The target is a PucR C-terminal helix-turn-helix domain-containing protein from Rhodococcus, or possibly one domain of it.

Target sequence: MPEFADVSVVVGELGSGVDGFRRSHMEARAVERIVRLRADQPHITCAHEDVALEVLLLADPDAAAGFTSRLLGPLADDDARTADLRSTLIRYLDMDHSLAKVAAAEHISKNTVTYRVHKALSLCEHPPGASTTNLRAALRVHEWLRDGTTSRPDA

Starting minibinder: MSKKVYEQFVVVFTDKKTGKEYFLHIYVLLKNKKKAKKNKKKIIKAVKKYVKKVLKKKGLSFLEIKLFKKN

Folding the sequences together gives this model.
């Protein structure tokens, strides 16, 4: 979706018939509710097909925050370094664990990707070989719950 | 807190091959009505471009696109 200054655009899914009309409306309303969680970003463009899981998990934001806090532990901290670790980890999981694809997408070396993935998994104490389903969900949901970027100089 | 203004649009498409009608709900969250009026053409153009991409990806052809603003 193209971005526009000072506007946010939320879109339901394509539907047919009376039920499809109603569902598309309800979907757009659901995306609007989670977009409002990021009050710091006044121009979010978001389609239900891209965030259907987040819509469900964020139906109760307090429960979602508890889920993300327990799954991510220190990986959820809001400093810039930890945000980089989360970003690299979520891409790694989404790109079939391909170091080369992640390195190209983030414009960093494969060695840096390896370091960040291992550090991120260590911070959230993710067991080796365990399913990443809940971890992926927690990472995606956390991005909707965290405060906006901070530029504090006292880091 | 600033109050956001909502404009709701419904886009209606008809598939040329089947005659089937499809609906897409779009909410535009705006800071105020002046911004809505100033950017209306750009918003409609962007929405139509996005809709065409979705229809092409799903293999749907359209006969007619109607954009309805809901009061």
């Amino acid at each position: 979706m193209p971005e526009f200054a000072d506007v946010s655009v939320v879109v339901g899914e394509l539907g047919s018939g009376v039920d499809g009309f109603r569902r598309s409306h309800m979907e757009a309303r659901a995306v609007e509710r989670i977009v409002r969680l990021r009050a710091d970003q006044p121009h979010i463009t978001c389609a239900h097909e891209d965030v259907a899981l987040e819509v469900l998990l964020l139906a109760d934001p307090d429960a979602a925050a508890g889920f993300t806090s327990r799954l991510l532990g220190p990986l959820a901290d809001d400093d810039a370094r930890t945000a980089d670790l989360r970003s690299t980890l979520i891409r790694y999981l989404d790109m079939d664990h391909s170091l080369a694809k992640v390195a190209a997408a983030e414009h960093i070396s494969k060695n840096t990707v390896t370091y960040r993935v291992h550090k991120a998994l260590s911070l959230c104490e993710h067991p080796p070989g365990a399913s990443t389903t809940n971890l992926r969900a927690a990472l995606r949901v956390h991005e909707w719950l965290r405060d906006g970027t901070t530029s504090r100089p006292d880091a | 807190m600033s109050k956001k203004v909502y404009e709701q649009f419904v886009v209606v498409f008809t598939d040329k091959k089947t005659g089937k009608e499809y609906f897409l709900h779009i909410y535009v969250l705006l800071k105020n009505k002046k911004k809505a009026k100033k950017n209306k053409k750009k918003i409609i153009k962007a929405v139509k471009k996005y809709v065409k991409k979705v229809l092409k990806k799903k293999g749907l052809s359209f006969l007619e696109i109607k954009l309805f603003k809901k009061n």

The site centered on a target strand (V7 to V11), the following loop (G12 to G17) and a helix face running from F21 to R36. The binder's second strand paired with the target strand and loop through backbone hydrogen bonds, flanked by its own first strand and helix. All structures and binding effects described here were computed, and none was tested experimentally.

## Candidate 1

Here F23I and Y50H were examined, and predicted binding was diminished. In the parent sequence, the best design so far, binder F23 lay against target G17 and F21, and binder Y50 against target M1. The mutant could not be placed reliably, so its contacts offered no explanation.

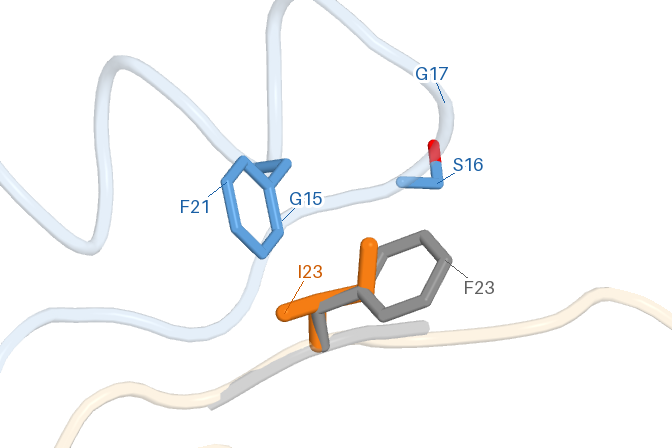
F23I beside target G15, G17 and F21, with the old side chain gray, the new one orange and target residues blue. Only one of the repeated predictions is pictured each time, with dashes for its possible hydrogen bonds; the text follows the consensus of the predictions, so the two can differ.

## Candidate 2

Introduced together, F13W and L29V were a setback for modeled binding. Binder F13 had touched target L14, and binder L29 target S8 and E32. One side chain grew and the other shortened, but again no dependable pose emerged to interpret.

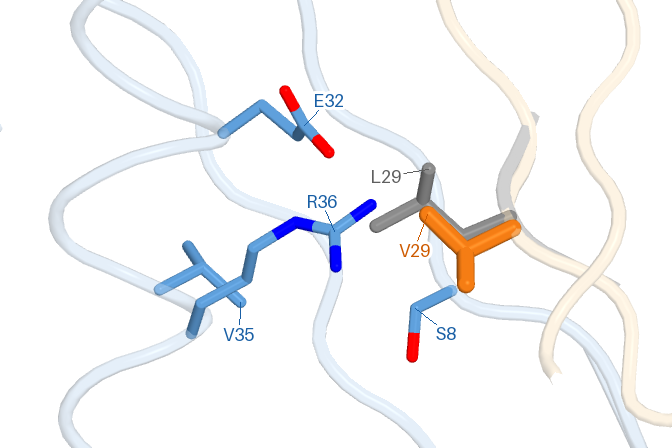
L29V near target S8, E32 and V35.

## Candidate 3

The predicted outcome of H25N and K70L was essentially no change, and neither was kept. Asparagine, another hydrogen-bonding side chain, preserved the bonds to target G12, F21 and S24 and added its own to S24. Binder L70 only grazed target F21.

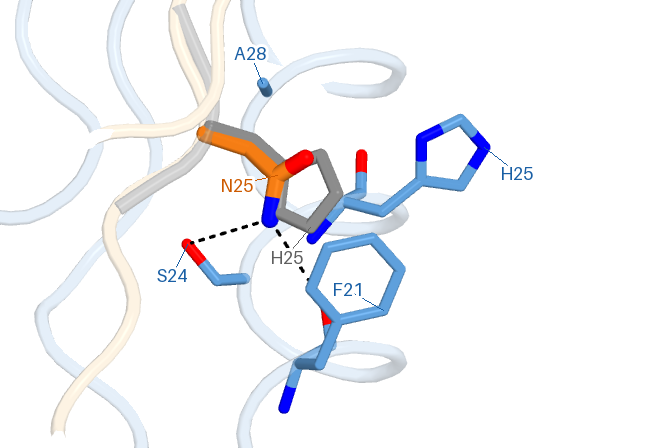
H25N among target F21, S24 and H25.

## Candidate 4

With K3Y, L30R and N39D, predicted binding was enhanced, and this became the parent sequence. In a binder loop, K3 had lacked a steady partner; tyrosine nestled against target S8, V35 and A39 and hydrogen-bonded to S8 and the Q41 backbone. Binder R30 retained leucine's contact with target V7 and added a salt bridge to D6, while binder K35 lost its own.

Binder D39 merely brushed target F4, and binder K31 gained bonds to the target backbone at A39 and Q41. The tyrosine and arginine both looked useful, although neither was tested alone.

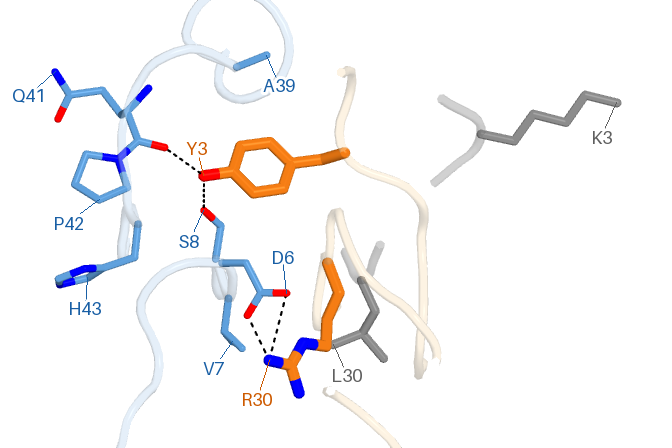
K3Y and L30R near target D6, V7, S8 and A39, with the old binder laid onto the new pose.

## Candidate 5

L24M with H25N was a setback for computed binding. On the pairing strand, methionine kept target V11 and L14 but lost E13. Binder N25 bonded as in the neutral candidate 3, which cast suspicion on the methionine.

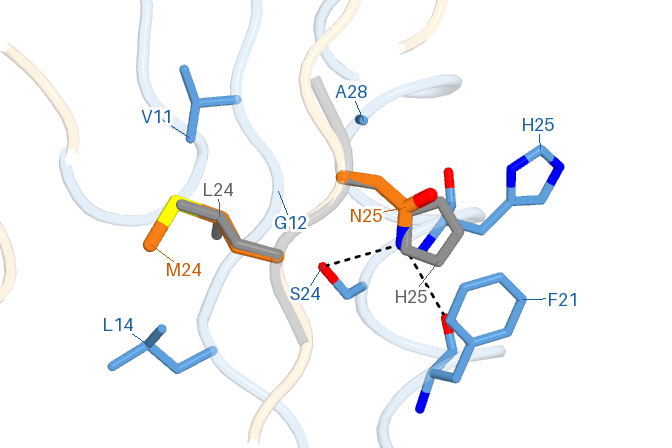
H25N and L24M beside target V11, L14, F21 and S24.

## Candidate 6

The predicted outcome of L29A and R30Q was a loss. Alanine maintained the backbone pairing but no longer rested against target S8 and E32, and uncharged glutamine gave up the salt bridge to target D6. Binder K31 also lost its bonds to the target backbone.

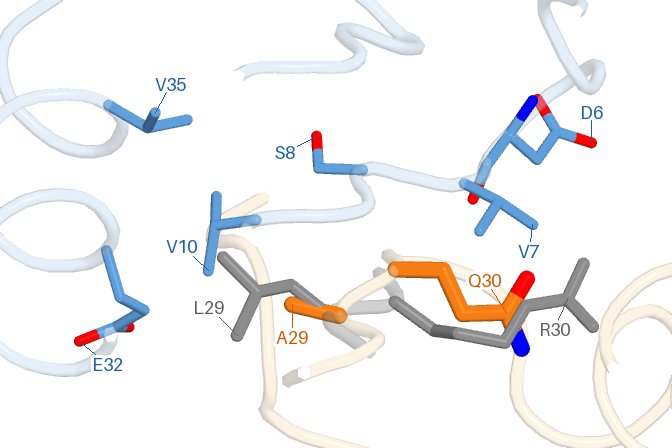
L29A and R30Q near target D6, V7, S8 and E32.

## Candidate 7

Here Y22F and L29M were examined; modeled binding was about the same, and the parent sequence stayed. Binder F22 met target S16 without needing a hydroxyl. Methionine reached further, to target V10 and V35, but binder R30 lost its salt bridge, perhaps offsetting that gain.

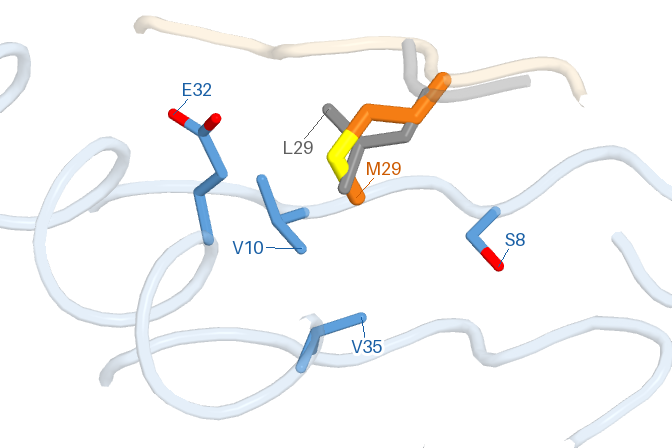
L29M among target S8, V10, E32 and V35.

## Candidate 8

Introduced into the parent sequence, F23A and K58E were a predicted setback. Alanine still touched target F21, though with less surface to offer, and binder V10 lost hold of that ring. On the binder helix, reversing the charge at 58 broke the salt bridge to target E49.

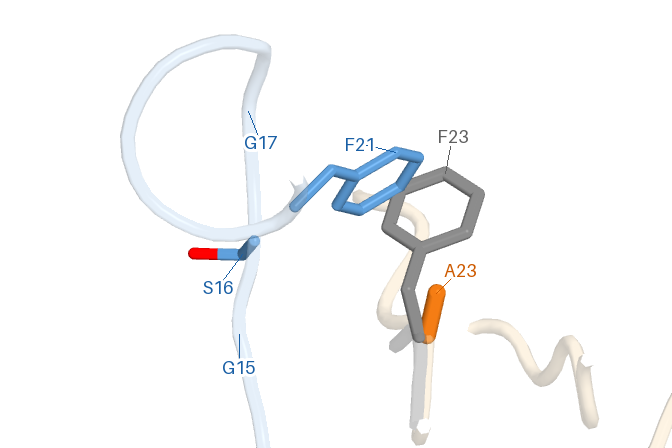
F23A beside target G15 and F21.

## Candidate 9

For H25E, R30A and A46I, the computed outcome was weaker engagement. Glutamate, normally unable to donate a side-chain hydrogen bond, lost histidine's bond to the target F21 backbone, and alanine forfeited the bridge to target D6. New contacts from binder I46 to target M1, E3 and F4 apparently did not compensate.

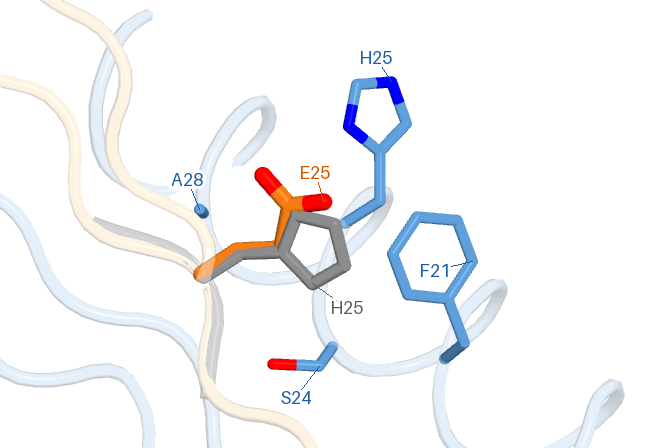
H25E among target F21, S24 and H25.

## Candidate 10

With V5E, I43K and L60V, predicted binding was diminished. Binder positions 5 and 60 lost only marginal contacts. Lysine at 43 still met target F4, but a charged group may suit that ring less than isoleucine. The binder's R30 salt bridge also disappeared.

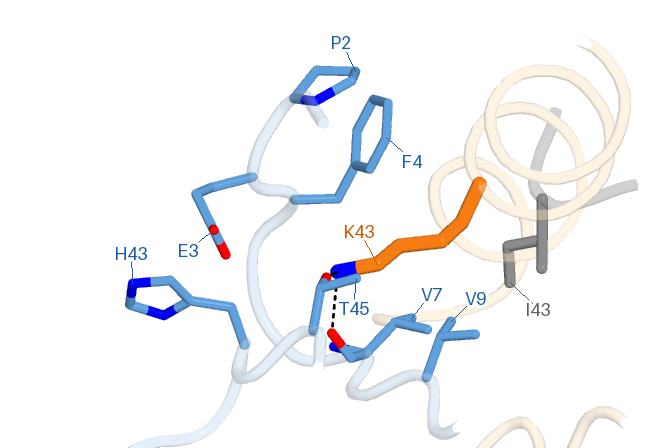
I43K near target F4, V7 and V9.

## Candidate 11

Y3F and Y27P together set modeled binding back. Lacking the hydroxyl, binder F3 lost the hydrogen bonds to target S8 and Q41. Proline kept a backbone bond to target V10 but surrendered target H25, R29 and E32; it is also generally a poor fit in a strand.

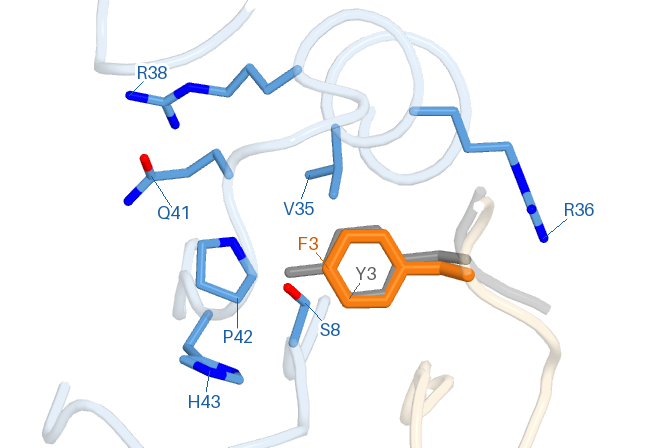
Y3F near target S8, V35, R36 and Q41.

## Candidate 12

The outcome of L29T and L55D was a loss of predicted affinity. Threonine added a hydrogen bond to the target S8 backbone but lacked leucine's packing against S8 and E32. Aspartate at binder 55 abandoned target L14, a nonpolar partner ill suited to a carboxylate.

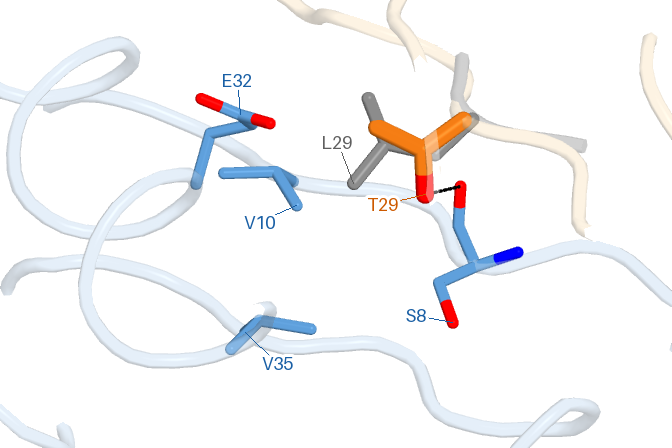
L29T beside target S8 and E32.

## Candidate 13

Here L24I and V28R were examined, and computed binding fell. Isoleucine held target L14 but lost V11 and E13, suggesting that shape mattered as well as hydrophobicity. Binder position 28 stayed peripheral, while the nearby R30 lost its salt bridge.

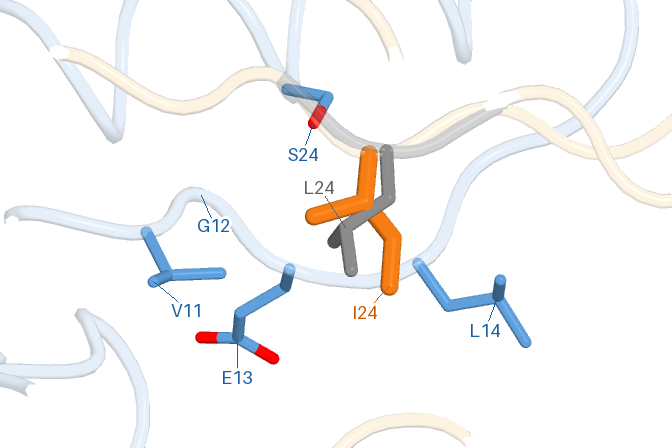
L24I beside target V11, E13 and L14.

## Candidate 14

Introduced together, V5M and K58L were a predicted setback. Methionine found no steady partner. Leucine lost the bridge to target E49 and only skimmed L14, which lysine had leaned on, presumably through its long aliphatic stem. Binder K35 regained its bridge to target D6, apparently too little to compensate.

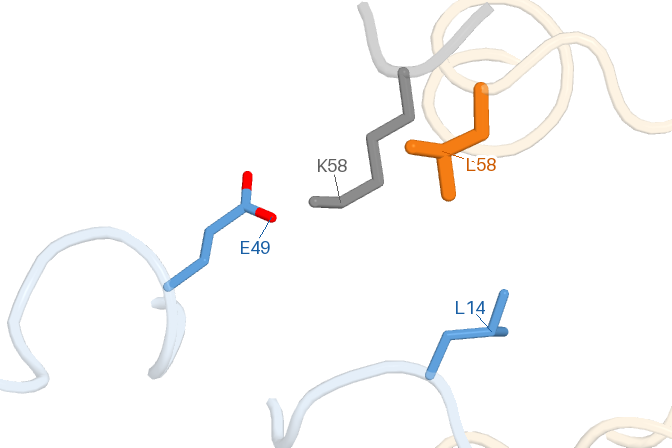
K58L near target L14 and E49.

## Candidate 15

The modeled outcome of Y3R, V10L and K35R was a loss. Binder R3 kept only a glancing contact with target R36, a plausible cost, while binder L10 still met target F21. Binder R35 bridged to target D6 as binder R30 let go, exchanging one ion pair for another.

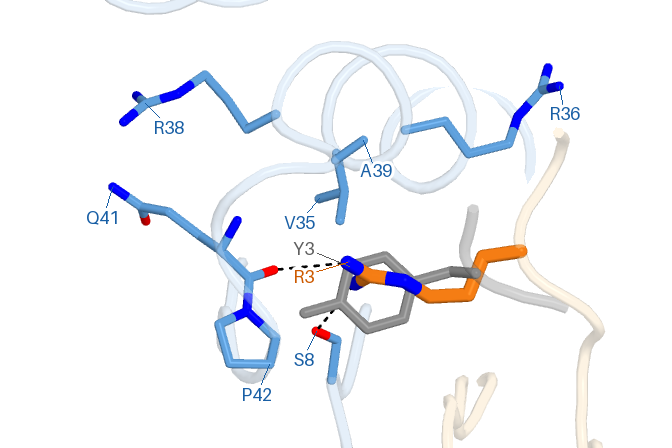
Y3R near target S8, V35, R36 and A39.

## Candidate 16

With V10E, L24V and K70R, predicted binding was diminished. Valine, β-branched like isoleucine, likewise lost target V11 and E13. Glutamate put a charge against the nonpolar target F21, and binder position 70 remained without a steady contact.

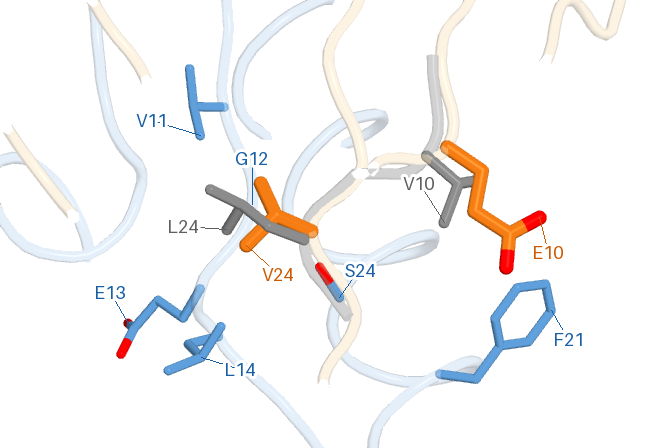
L24V and V10E near target V11, E13, L14 and F21.

## Candidate 17

Introduced into the first strand, Y6E and Q8H were a large improvement for predicted binding, and both entered the parent sequence. Binder Y6 and Q8 had bonded to the target helix in the starting design but had no steady partners in candidate 4. Now glutamate formed salt bridges with target R29 and R36, and histidine settled against target H25.

Those arginines, two turns apart on one helix face, probably outweighed repulsion from the nearby target E32. Neither mutation was isolated, so the credit could not be divided.

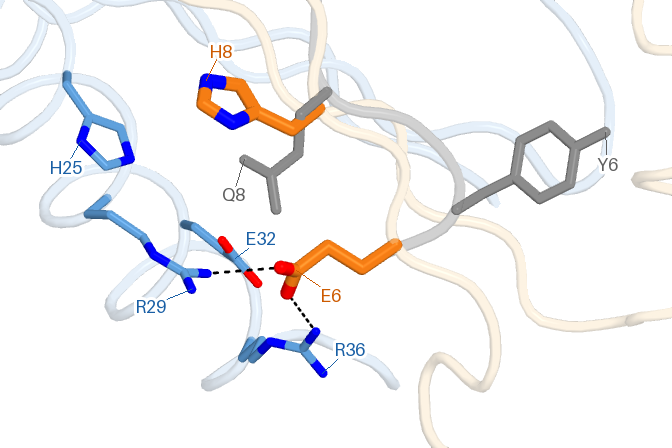
Y6E and Q8H facing target H25, R29, E32 and R36.

## Candidate 18

The predicted outcome of Y3N, F23D and Y50R was a large loss. Asparagine held none of tyrosine's contacts with target S8, R36 and A39, and binder K31 lost its bonds to the target backbone. Aspartate preserved the pairing with target G15 but set a charge against F21. Binder position 50 remained marginal.

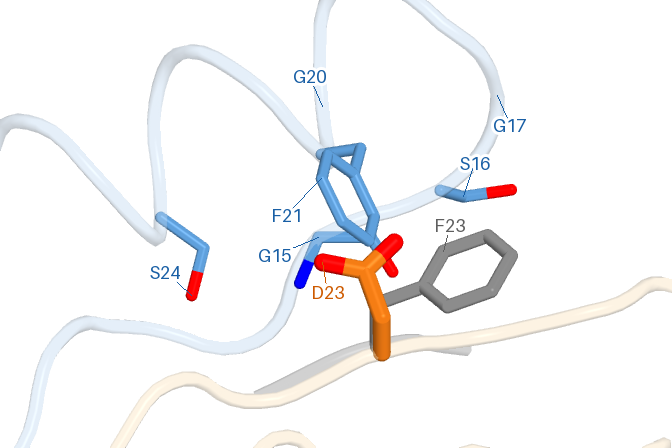
F23D beside target G15 and F21.

## What the target wants

The best design was candidate 17, predicted to bind far better than the start and carrying K3Y, Y6E, Q8H, L30R and N39D.

Final sequence: MSYKVEEHFVVVFTDKKTGKEYFLHIYVLRKNKKKAKKDKKKIIKAVKKYVKKVLKKKGLSFLEIKLFKKN

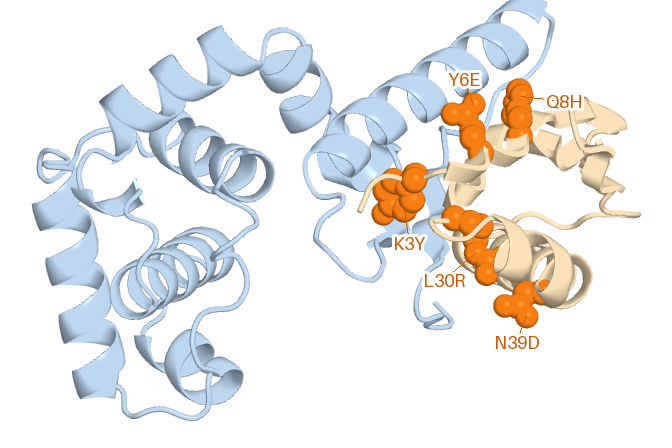
The final complex, with the target pale blue, the binder pale orange and side chains that differ from the start as orange spheres.

The predictions favored a binder strand whose positions 23, 25, 27 and 29 paired with the backbone of target G15, G12, V10 and S8. Along that binder strand they preferred aromatics at 23 and 27, leucine at 24, a hydrogen-bond donor such as histidine or asparagine at 25, and leucine or methionine at 29.

Around this core, the favored binder had tyrosine at 3 for both packing and hydrogen bonding, histidine at 8 against target H25, and nonpolar residues at 10, 43 and 55 covering target F21, F4 and L14. Its charges complemented the site: glutamate at 6 for target R29 and R36, arginine at 30 for target D6, and lysine at 58 for target E49.

The predictions disfavored designs that put carboxylates against target F21 or L14, shortened or β-branched the binder's leucines at 24 and 29, placed proline in the pairing strand, or replaced binder Y3, R30 or K58. Because mutations always came in groups, each of these preferences remains an inference.